# Designing a minibinder against guanylate kinase 1

A protein surface that mixes hydrocarbon with charge poses an awkward chemical problem: a partner must shield nonpolar groups from water without stranding polar ones. The site on guanylate kinase 1 from Bilateria was such a surface, built from helices, strands and loops. A script made swaps in a 93-residue minibinder, and each mutant was compared with the best design so far. All structures were computed, and every verdict on binding was a prediction from a modelled interface, not a measurement.

Target sequence: MSGPRPVVLSGPSGAGKSTLLKRLLQEHGSVFGFSVSHTTRDPRPGEENGKDYYFVTREVMQQDIAAGDFIEHAEFSGNLYGTSKAAVRAVQAMNRICVLDVDLQGVRNIKKTDLRPIYIFVQPPSLEVLVRALD

Starting binder: SVVEALLERAASLLNALFEIFKASPSEEASELLVQMSMALFALVDDKDVTIVDDDGNILFSAGFGGDPDSPFDREEIERNLERLEEFLRRARR

Predicted structure:
Amino acid sequence: MSGPRPVVLSGPSGAGKSTLLKRLLQEHGSVFGFSVSHTTRDPRPGEENGKDYYFVTREVMQQDIAAGDFIEHAEFSGNLYGTSKAAVRAVQAMNRICVLDVDLQGVRNIKKTDLRPIYIFVQPPSLEVLVRALD
Amino acid sequence: SVVEALLERAASLLNALFEIFKASPSEEASELLVQMSMALFALVDDKDVTIVDDDGNILFSAGFGGDPDSPFDREEIERNLERLEEFLRRARR
């Protein structure tokens, strides 16, 4: 294991996850890091490849998903989104705690990998739902 | 007042932990940083927070919960502060 364990932040929309993430990064930016996601949508004006997203074609991303390069991925509005293993390991290589912001399906996907993160649930569902998600 | 004293104690100990992590990163220090940072944010922001390891064990649970008659779990926060103090004592060299 090279670098600190990743942290998975999960909670319902509007639970204040973004506020917590901003505070962590603002107050302790030398300790925490942000992984850059992949997407197949076109960049919007002002977005920069490698900062906002890694913008890739659907064909390339599907190949990389099949190769096992992603710890989680999902489709929304006809576009793929995902977090690559390499993006997480790049943050770990800088000796920073990588923070991943995902929903419960993302948690289930990450549980299937060998990342072994610490999971943080903000305003979690019942304990029974959390236990099932982490089986 | 009791809450303010707890927050000041937690903030002071957490700052010491961040300085140790910056100087000599370790997995134990990173886990404590995450747990204590989230405990402090839960207390400040009135958010329910549960921290779970990859095996499903609950490492920390704090916040105001869904019970309006018991909005604060001081004992859980104090327990986590004791864990941090023990780590800092072991880390002094």

## The binder's second helix and its neighbours

The first swap, p.Val44Glu, was predicted to be helpful. The starting design had no reliable placement on the target, whereas the mutant settled with its Glu44, in the second helix, forming a salt bridge to target Arg23. A carboxylate can pair with arginine as valine cannot, which probably helped fix the orientation. This mutant became the best design so far.

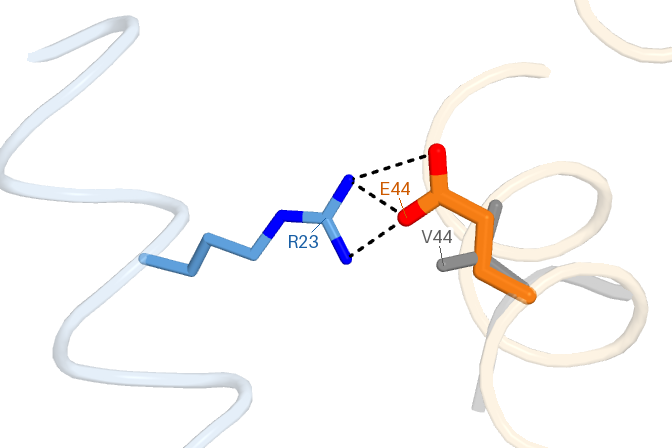
The p.Val44Glu swap beside target Arg23, with the old side chain gray, the new one orange and target residues blue. In every panel, a dashed line is a polar contact in that particular model; the text counts only contacts that most of the models share.

Combining p.Leu14Ile, p.Met38Leu and p.Glu44Pro ranked far worse. Binder Leu14, in the first helix, had rested on target His28, and binder Met38 on target Leu20 and Ile120; the mutant could not be placed with confidence. Proline removed the charge at 44 and tends to disrupt helices, although the cost could not be assigned to one swap.

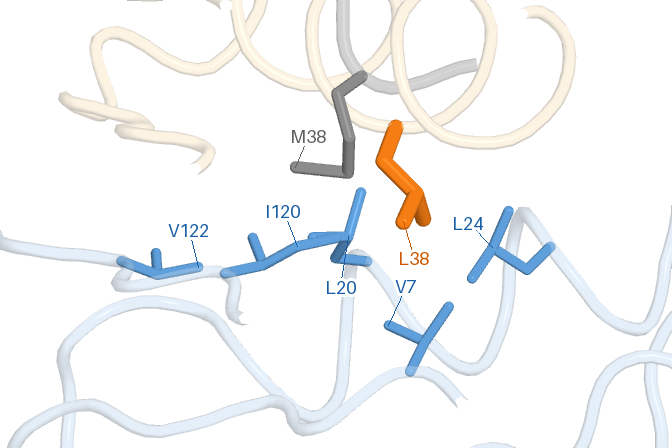
The p.Met38Leu swap among target Leu20, Leu24 and Ile120.

The mutant carrying p.Phe41Ile, p.Glu44Trp and p.Asp54Leu was also much worse in rank, with no dependable pose. Binder Phe41 had lain against target Leu20. The binder's loop residue Asp54 had formed salt bridges with target Lys111 and Arg116 and a hydrogen bond to the Lys111 backbone. Removing acids from both ends of the interface may have left it unanchored.

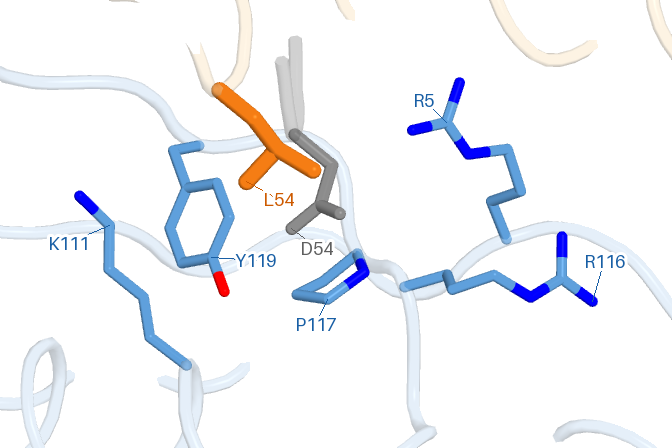
The p.Asp54Leu swap near target Lys111, Arg116 and Tyr119.

Together, p.Phe18Leu, p.Glu44Phe and p.Asp54Leu were predicted to be very harmful. The same acids gave way to nonpolar residues, while binder Phe18, which had covered target Val31 from the first helix, was made smaller. Again no clear arrangement emerged, consistent with a need for at least one of those charges.

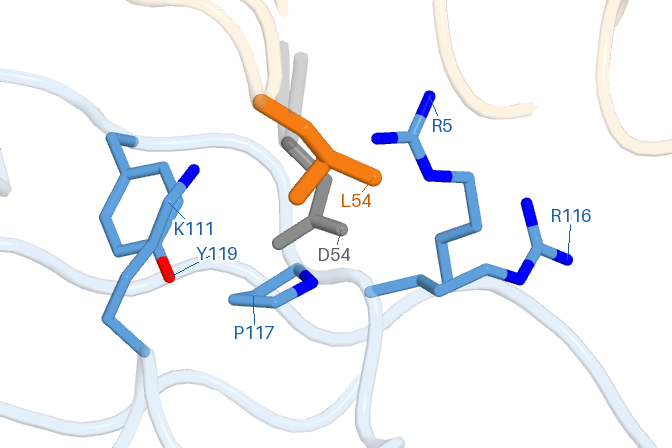
The p.Asp54Leu swap of this mutant, with target Arg5, Lys111 and Arg116.

A mutant with p.Glu31Lys, p.Phe41Arg and p.Ile51Gln fell far down the ranking and lost its defined pose. Binder Glu31 had paired with target Arg5 and touched Ile118, and binder Ile51, in the first strand, had leaned on target Ile120. New positive charges near target arginines and the loss of nonpolar contact were both plausible causes.

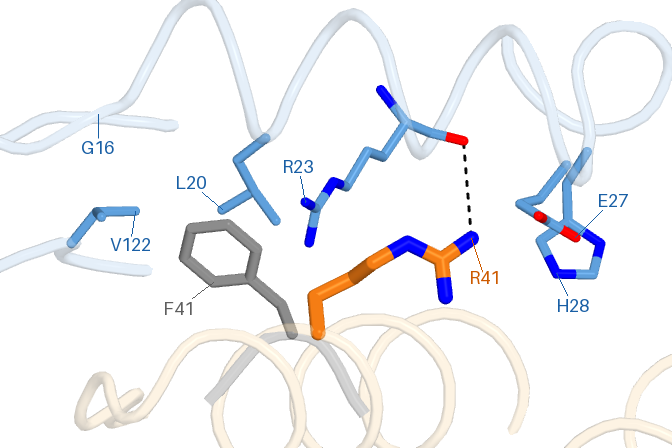
The p.Phe41Arg swap near target Leu20, Arg23 and Glu27.

## The strands and their flanking loops

The prediction for p.Asp48Ile, p.Asp53Trp and p.Asp54Trp together was strongly harmful. Binder Asp48 had shared a main-chain hydrogen bond with target Gln123, and binder Asp53 had only grazed target Arg5, Pro117 and Tyr119. With bulky residues replacing these loop aspartates and the salt-bridging Asp54, placement became uncertain, perhaps through lost charge or altered loop shape.

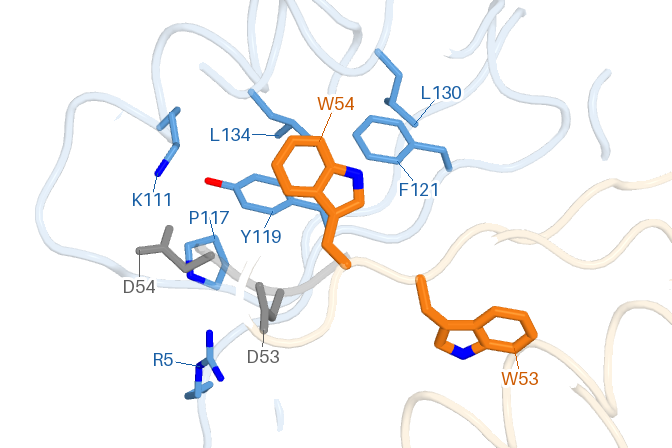
The p.Asp53Trp and p.Asp54Trp swaps, laid onto the earlier design's pose, near target Lys111, Pro117 and Tyr119.

Introducing p.Ile51Leu, p.Asp54His and p.Leu59Asn likewise ranked far worse, leaving no trustworthy pose. Histidine could not reproduce the charge pairing of binder Asp54. However, the other swaps altered the binder's strands, where Ile51 had met target Ile120 and Leu59 had brushed target Ile118, so the cause remained open.

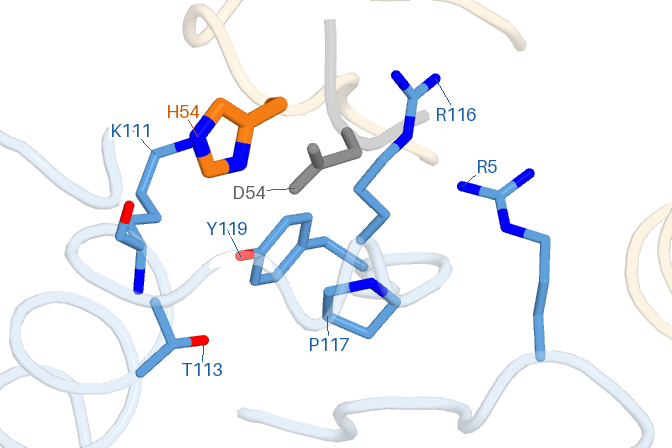
The p.Asp54His swap beside target Lys111 and Arg116.

On its own, p.Val49Leu was predicted to be harmful. Binder Val49 had made only glancing contact with target Ile120 and Phe121, yet the mutant had no secure placement. The contacts did not explain this; valine's greater preference for strands might have.

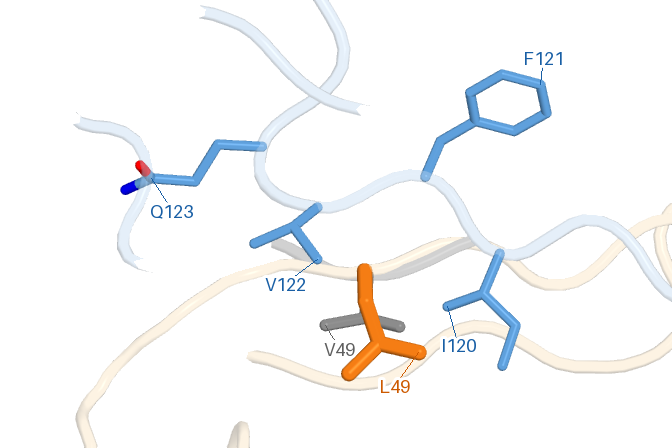
The p.Val49Leu swap alongside target Ile120 and Phe121.

## The helical face and the loop beyond it

The swap p.Phe41Tyr was predicted to be harmless, ranking about the same, and was not kept. Where binder Phe41 had touched target Leu20, tyrosine lay against target Arg23, Leu24 and Glu27 and hydrogen-bonded to Glu27 and His28. These bonds may merely have repaid the cost of taking polar groups out of water.

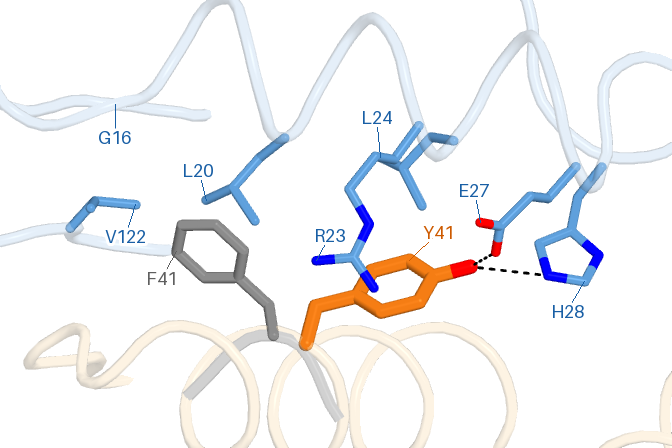
The p.Phe41Tyr swap among target Arg23, Leu24, Glu27 and His28.

With p.Leu33Arg, the design ranked far worse. Binder Leu33, in the second helix, had sat against target Val31, and with arginine the model found no convincing complex. A charged group was probably a poor match for this nonpolar patch.

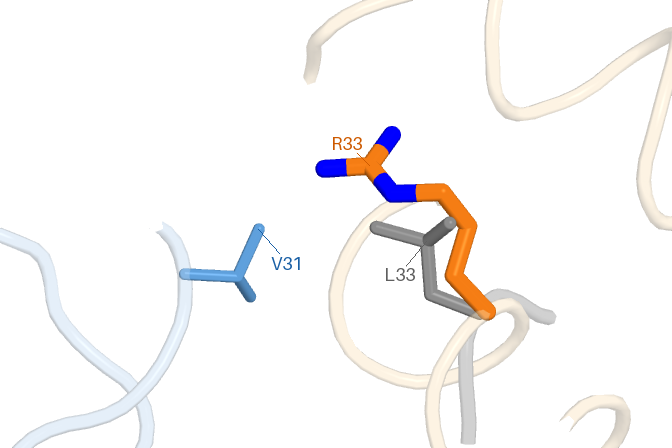
The p.Leu33Arg swap opposite target Val31.

The combination of p.Ser37Thr, p.Lys47Ile and p.Gly65Asp ranked better and was carried forward. Binder Lys47 had scarcely reached target Ala15, whereas isoleucine in this loop nestled against target Gly16, Thr19 and Leu20. Binder Thr37 added a faint contact with target His28 to the one serine had with Leu24, and position 65 had no lasting contact either way. Binder Val34 also gained packing against target Phe32 and Ile118, and binder Phe41 against target Glu27. Better nonpolar burial was a likely explanation, though no swap was tested alone.

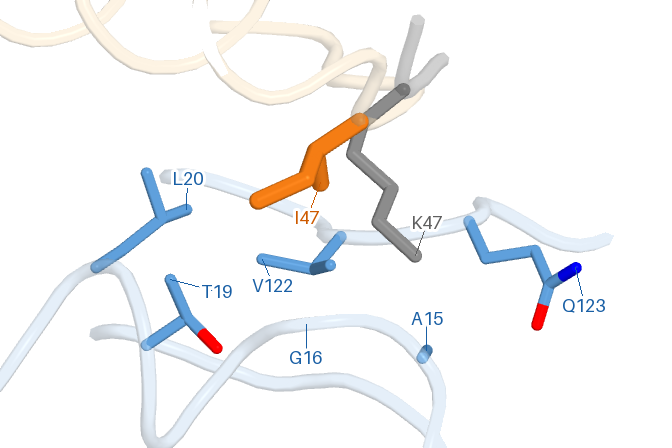
The p.Lys47Ile swap beside target Gly16, Thr19 and Leu20.

## Around the target's basic cluster

A mutant bearing p.Lys22Gln, p.Asp48Asn and p.Asp54Phe ranked worse than the new best design so far. Binder Gln22 kept the lysine's contact with target Val31 and added a hydrogen bond to target Ser30. Binder Asn48 retained the main-chain bond to target Gln123 and also packed against it. Binder Phe54 still touched target Arg116, but the aspartate's salt bridges, by then to Arg5 and Arg116, were gone. That loss may have outweighed the gains.

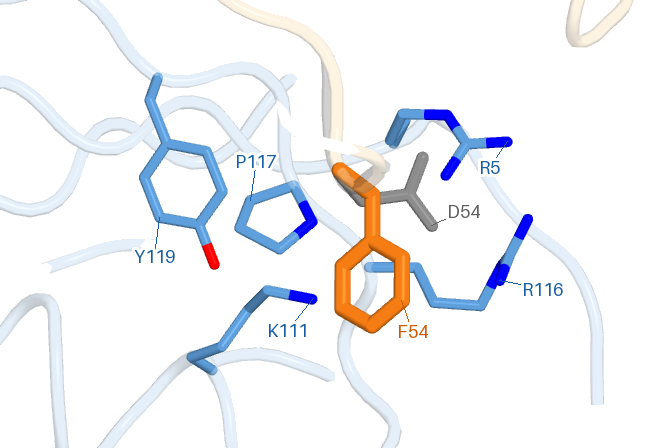
The p.Asp54Phe swap near target Arg5, Lys111 and Arg116.

Tested alone, p.Asp53Trp was predicted to be very harmful, and the pose became unreliable. The slight contacts of binder Asp53 with target Arg5, Pro117 and Tyr119 could not account for this. Tryptophan may have distorted the loop, and this swap could have contributed to the earlier setback that included it.

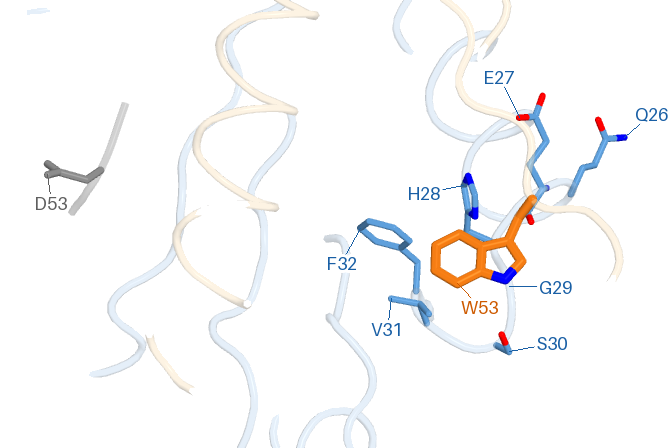
The p.Asp53Trp swap, laid onto the earlier design's pose, with target residues Gln26 to Phe32.

Reversing a charge with p.Glu27Lys left the rank essentially unchanged, and the swap was not retained. In the second helix, binder Lys27 still lay against target Arg5 but lacked the glutamate's salt bridges to Arg5 and Arg116. Those pairings therefore seemed dispensable, possibly because other binder acids remained nearby.

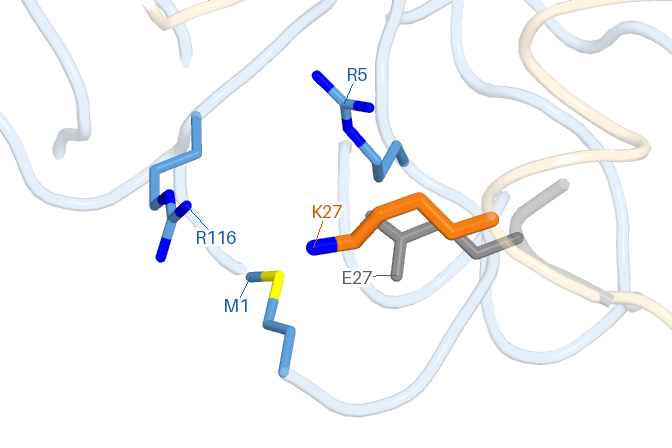
The p.Glu27Lys swap with target Arg5 and Arg116.

The strand swap p.Val52Gln proved harmless in the prediction, without displacing the best design so far. Glutamine kept the main-chain hydrogen bond to target Tyr119 and the contact with Phe121, but not that with Leu134. Binder Asp54 exchanged its salt bridge to target Arg5 for packing and a hydrogen bond with Tyr119. Backbone pairing appeared to matter more than this side chain.

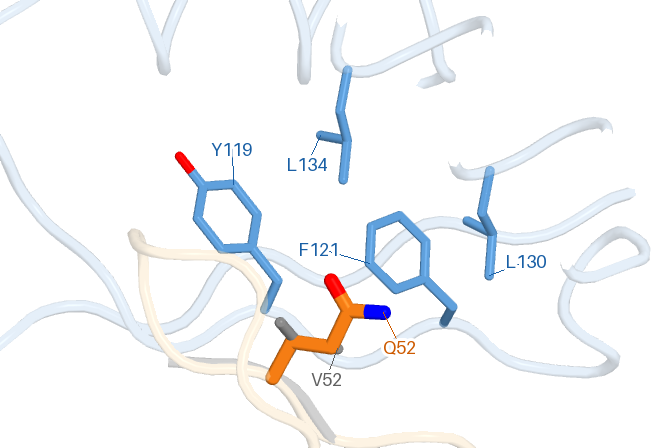
The p.Val52Gln swap near target Tyr119, Phe121 and Leu134.

## Along the length of the second helix

Shrinking a side chain through p.Phe41Leu gave a similar rank, so phenylalanine stayed. Leucine preserved the contacts with target Arg23 and Leu24 but lost those with Leu20 and Glu27. Meanwhile, binder Val34 closed onto target Ile120, and binder Thr37 onto target His28. An aromatic ring was apparently unnecessary here.

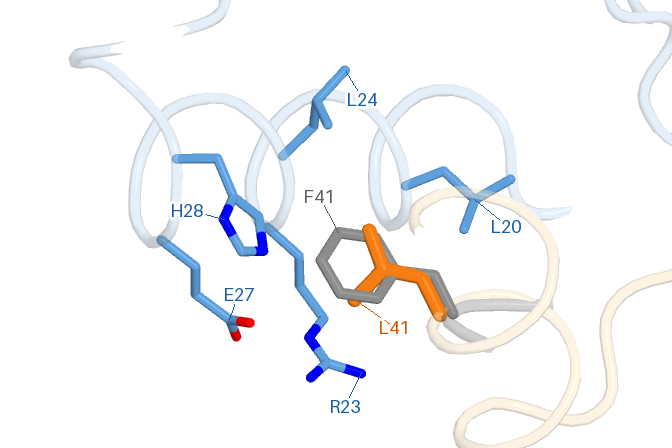
The p.Phe41Leu swap among target Leu20, Arg23 and Leu24.

The single swap p.Ser30Glu was predicted to be helpful and was adopted. Binder Ser30 had touched only target Ile97; the longer glutamate also reached target Pro4, Arg5 and Ile118 and hydrogen-bonded to the Arg5 backbone. Binder Asp54 gained bonds to target Lys111 and Tyr119, and binder Val34 traded target Val7 for Ile120. Binder Glu27 lost its salt bridge to target Arg5, and binder Glu31 its contact with target Ile118. Greater reach and an acid suited to this basic region probably supplied the benefit.

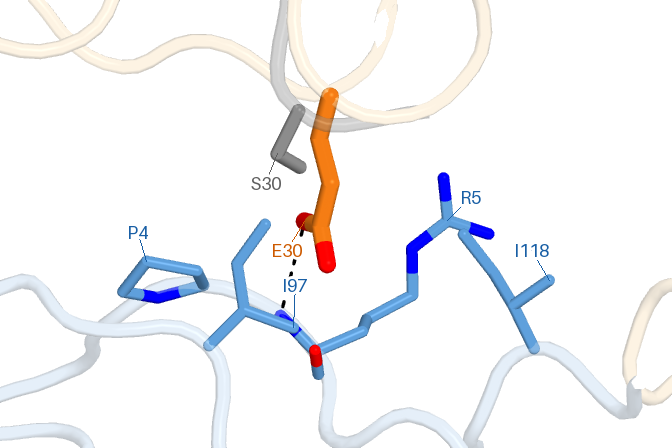
The p.Ser30Glu swap with target Pro4, Arg5, Ile97 and Ile118.

Applied together, p.Phe41Ile, p.Asp45Glu and p.Ile51Val ranked better still and were kept. Binder Ile41 held target Leu20, Arg23 and Leu24 while releasing Glu27. Binder Glu45 preserved the aspartate's salt bridge to target Arg23 and added packing against Thr19 and Arg23. Binder Val51 only skimmed target Ile118, Tyr119 and Ile120, loosening the earlier hold on Ile120. Elsewhere, binder Leu33 gained contact with target Ile97 and binder Thr37 with target His28, while binder Glu30 stopped packing against target Arg5, Ile97 and Ile118. Credit could not be divided, but the result suggested that Ile41 alone had not caused the setback in its earlier mutant.

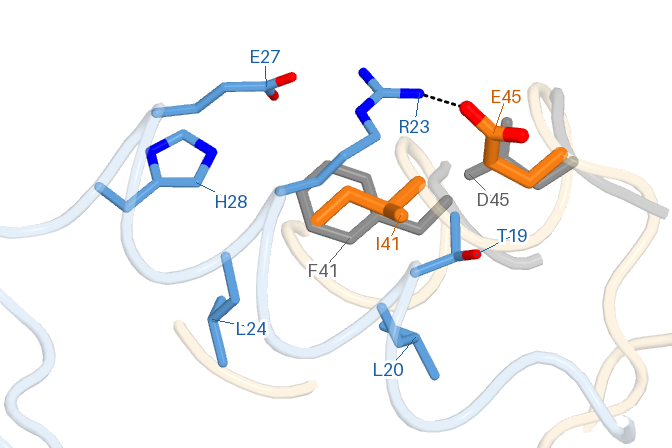
The p.Phe41Ile and p.Asp45Glu swaps facing target Thr19, Leu20, Arg23 and Leu24.

## The whole interface

This last mutant was the best overall, ranking far better than the start, with a confidently predicted interface. It carried p.Ser30Glu, p.Ser37Thr, p.Phe41Ile, p.Val44Glu, p.Asp45Glu, p.Lys47Ile, p.Ile51Val and p.Gly65Asp.

Final binder: SVVEALLERAASLLNALFEIFKASPSEEAEELLVQMTMALIALEEDIDVTVVDDDGNILFSAGFDGDPDSPFDREEIERNLERLEEFLRRARR

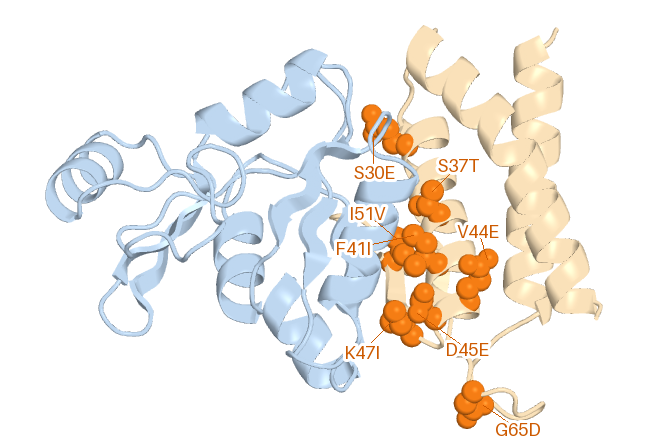
The final complex, with the target pale blue, the binder pale orange and side chains that differ from the start as orange spheres.

The predictions favored a nonpolar centre with acids at either end. Binder Phe18, Phe21 and Leu33 covered target Val31, while binder Val34, Thr37, Met38, Ile41 and Ile47 lined the surface formed by target Leu20, Leu24, Phe32, Ile118 and Ile120. Position 41 accepted both aromatic and aliphatic residues. At one end, binder Glu44 and Glu45 paired with target Arg23. At the other, binder Glu30 and Glu31 paired with target Arg5, and binder Asp54 with target Lys111. The main chain of binder Asp48, Thr50 and Val52 bonded to that of target Gln123, Phe121 and Tyr119, respectively.

The models favored preserving this arrangement and avoiding arginine at binder position 33, leucine at 49 and tryptophan at 53. They also argued for keeping the acids at 44 and 54, although these were only ever removed alongside other swaps. Extra hydrogen bonds at 41 brought no predicted gain, and light contact with the target did not make a position safe to change.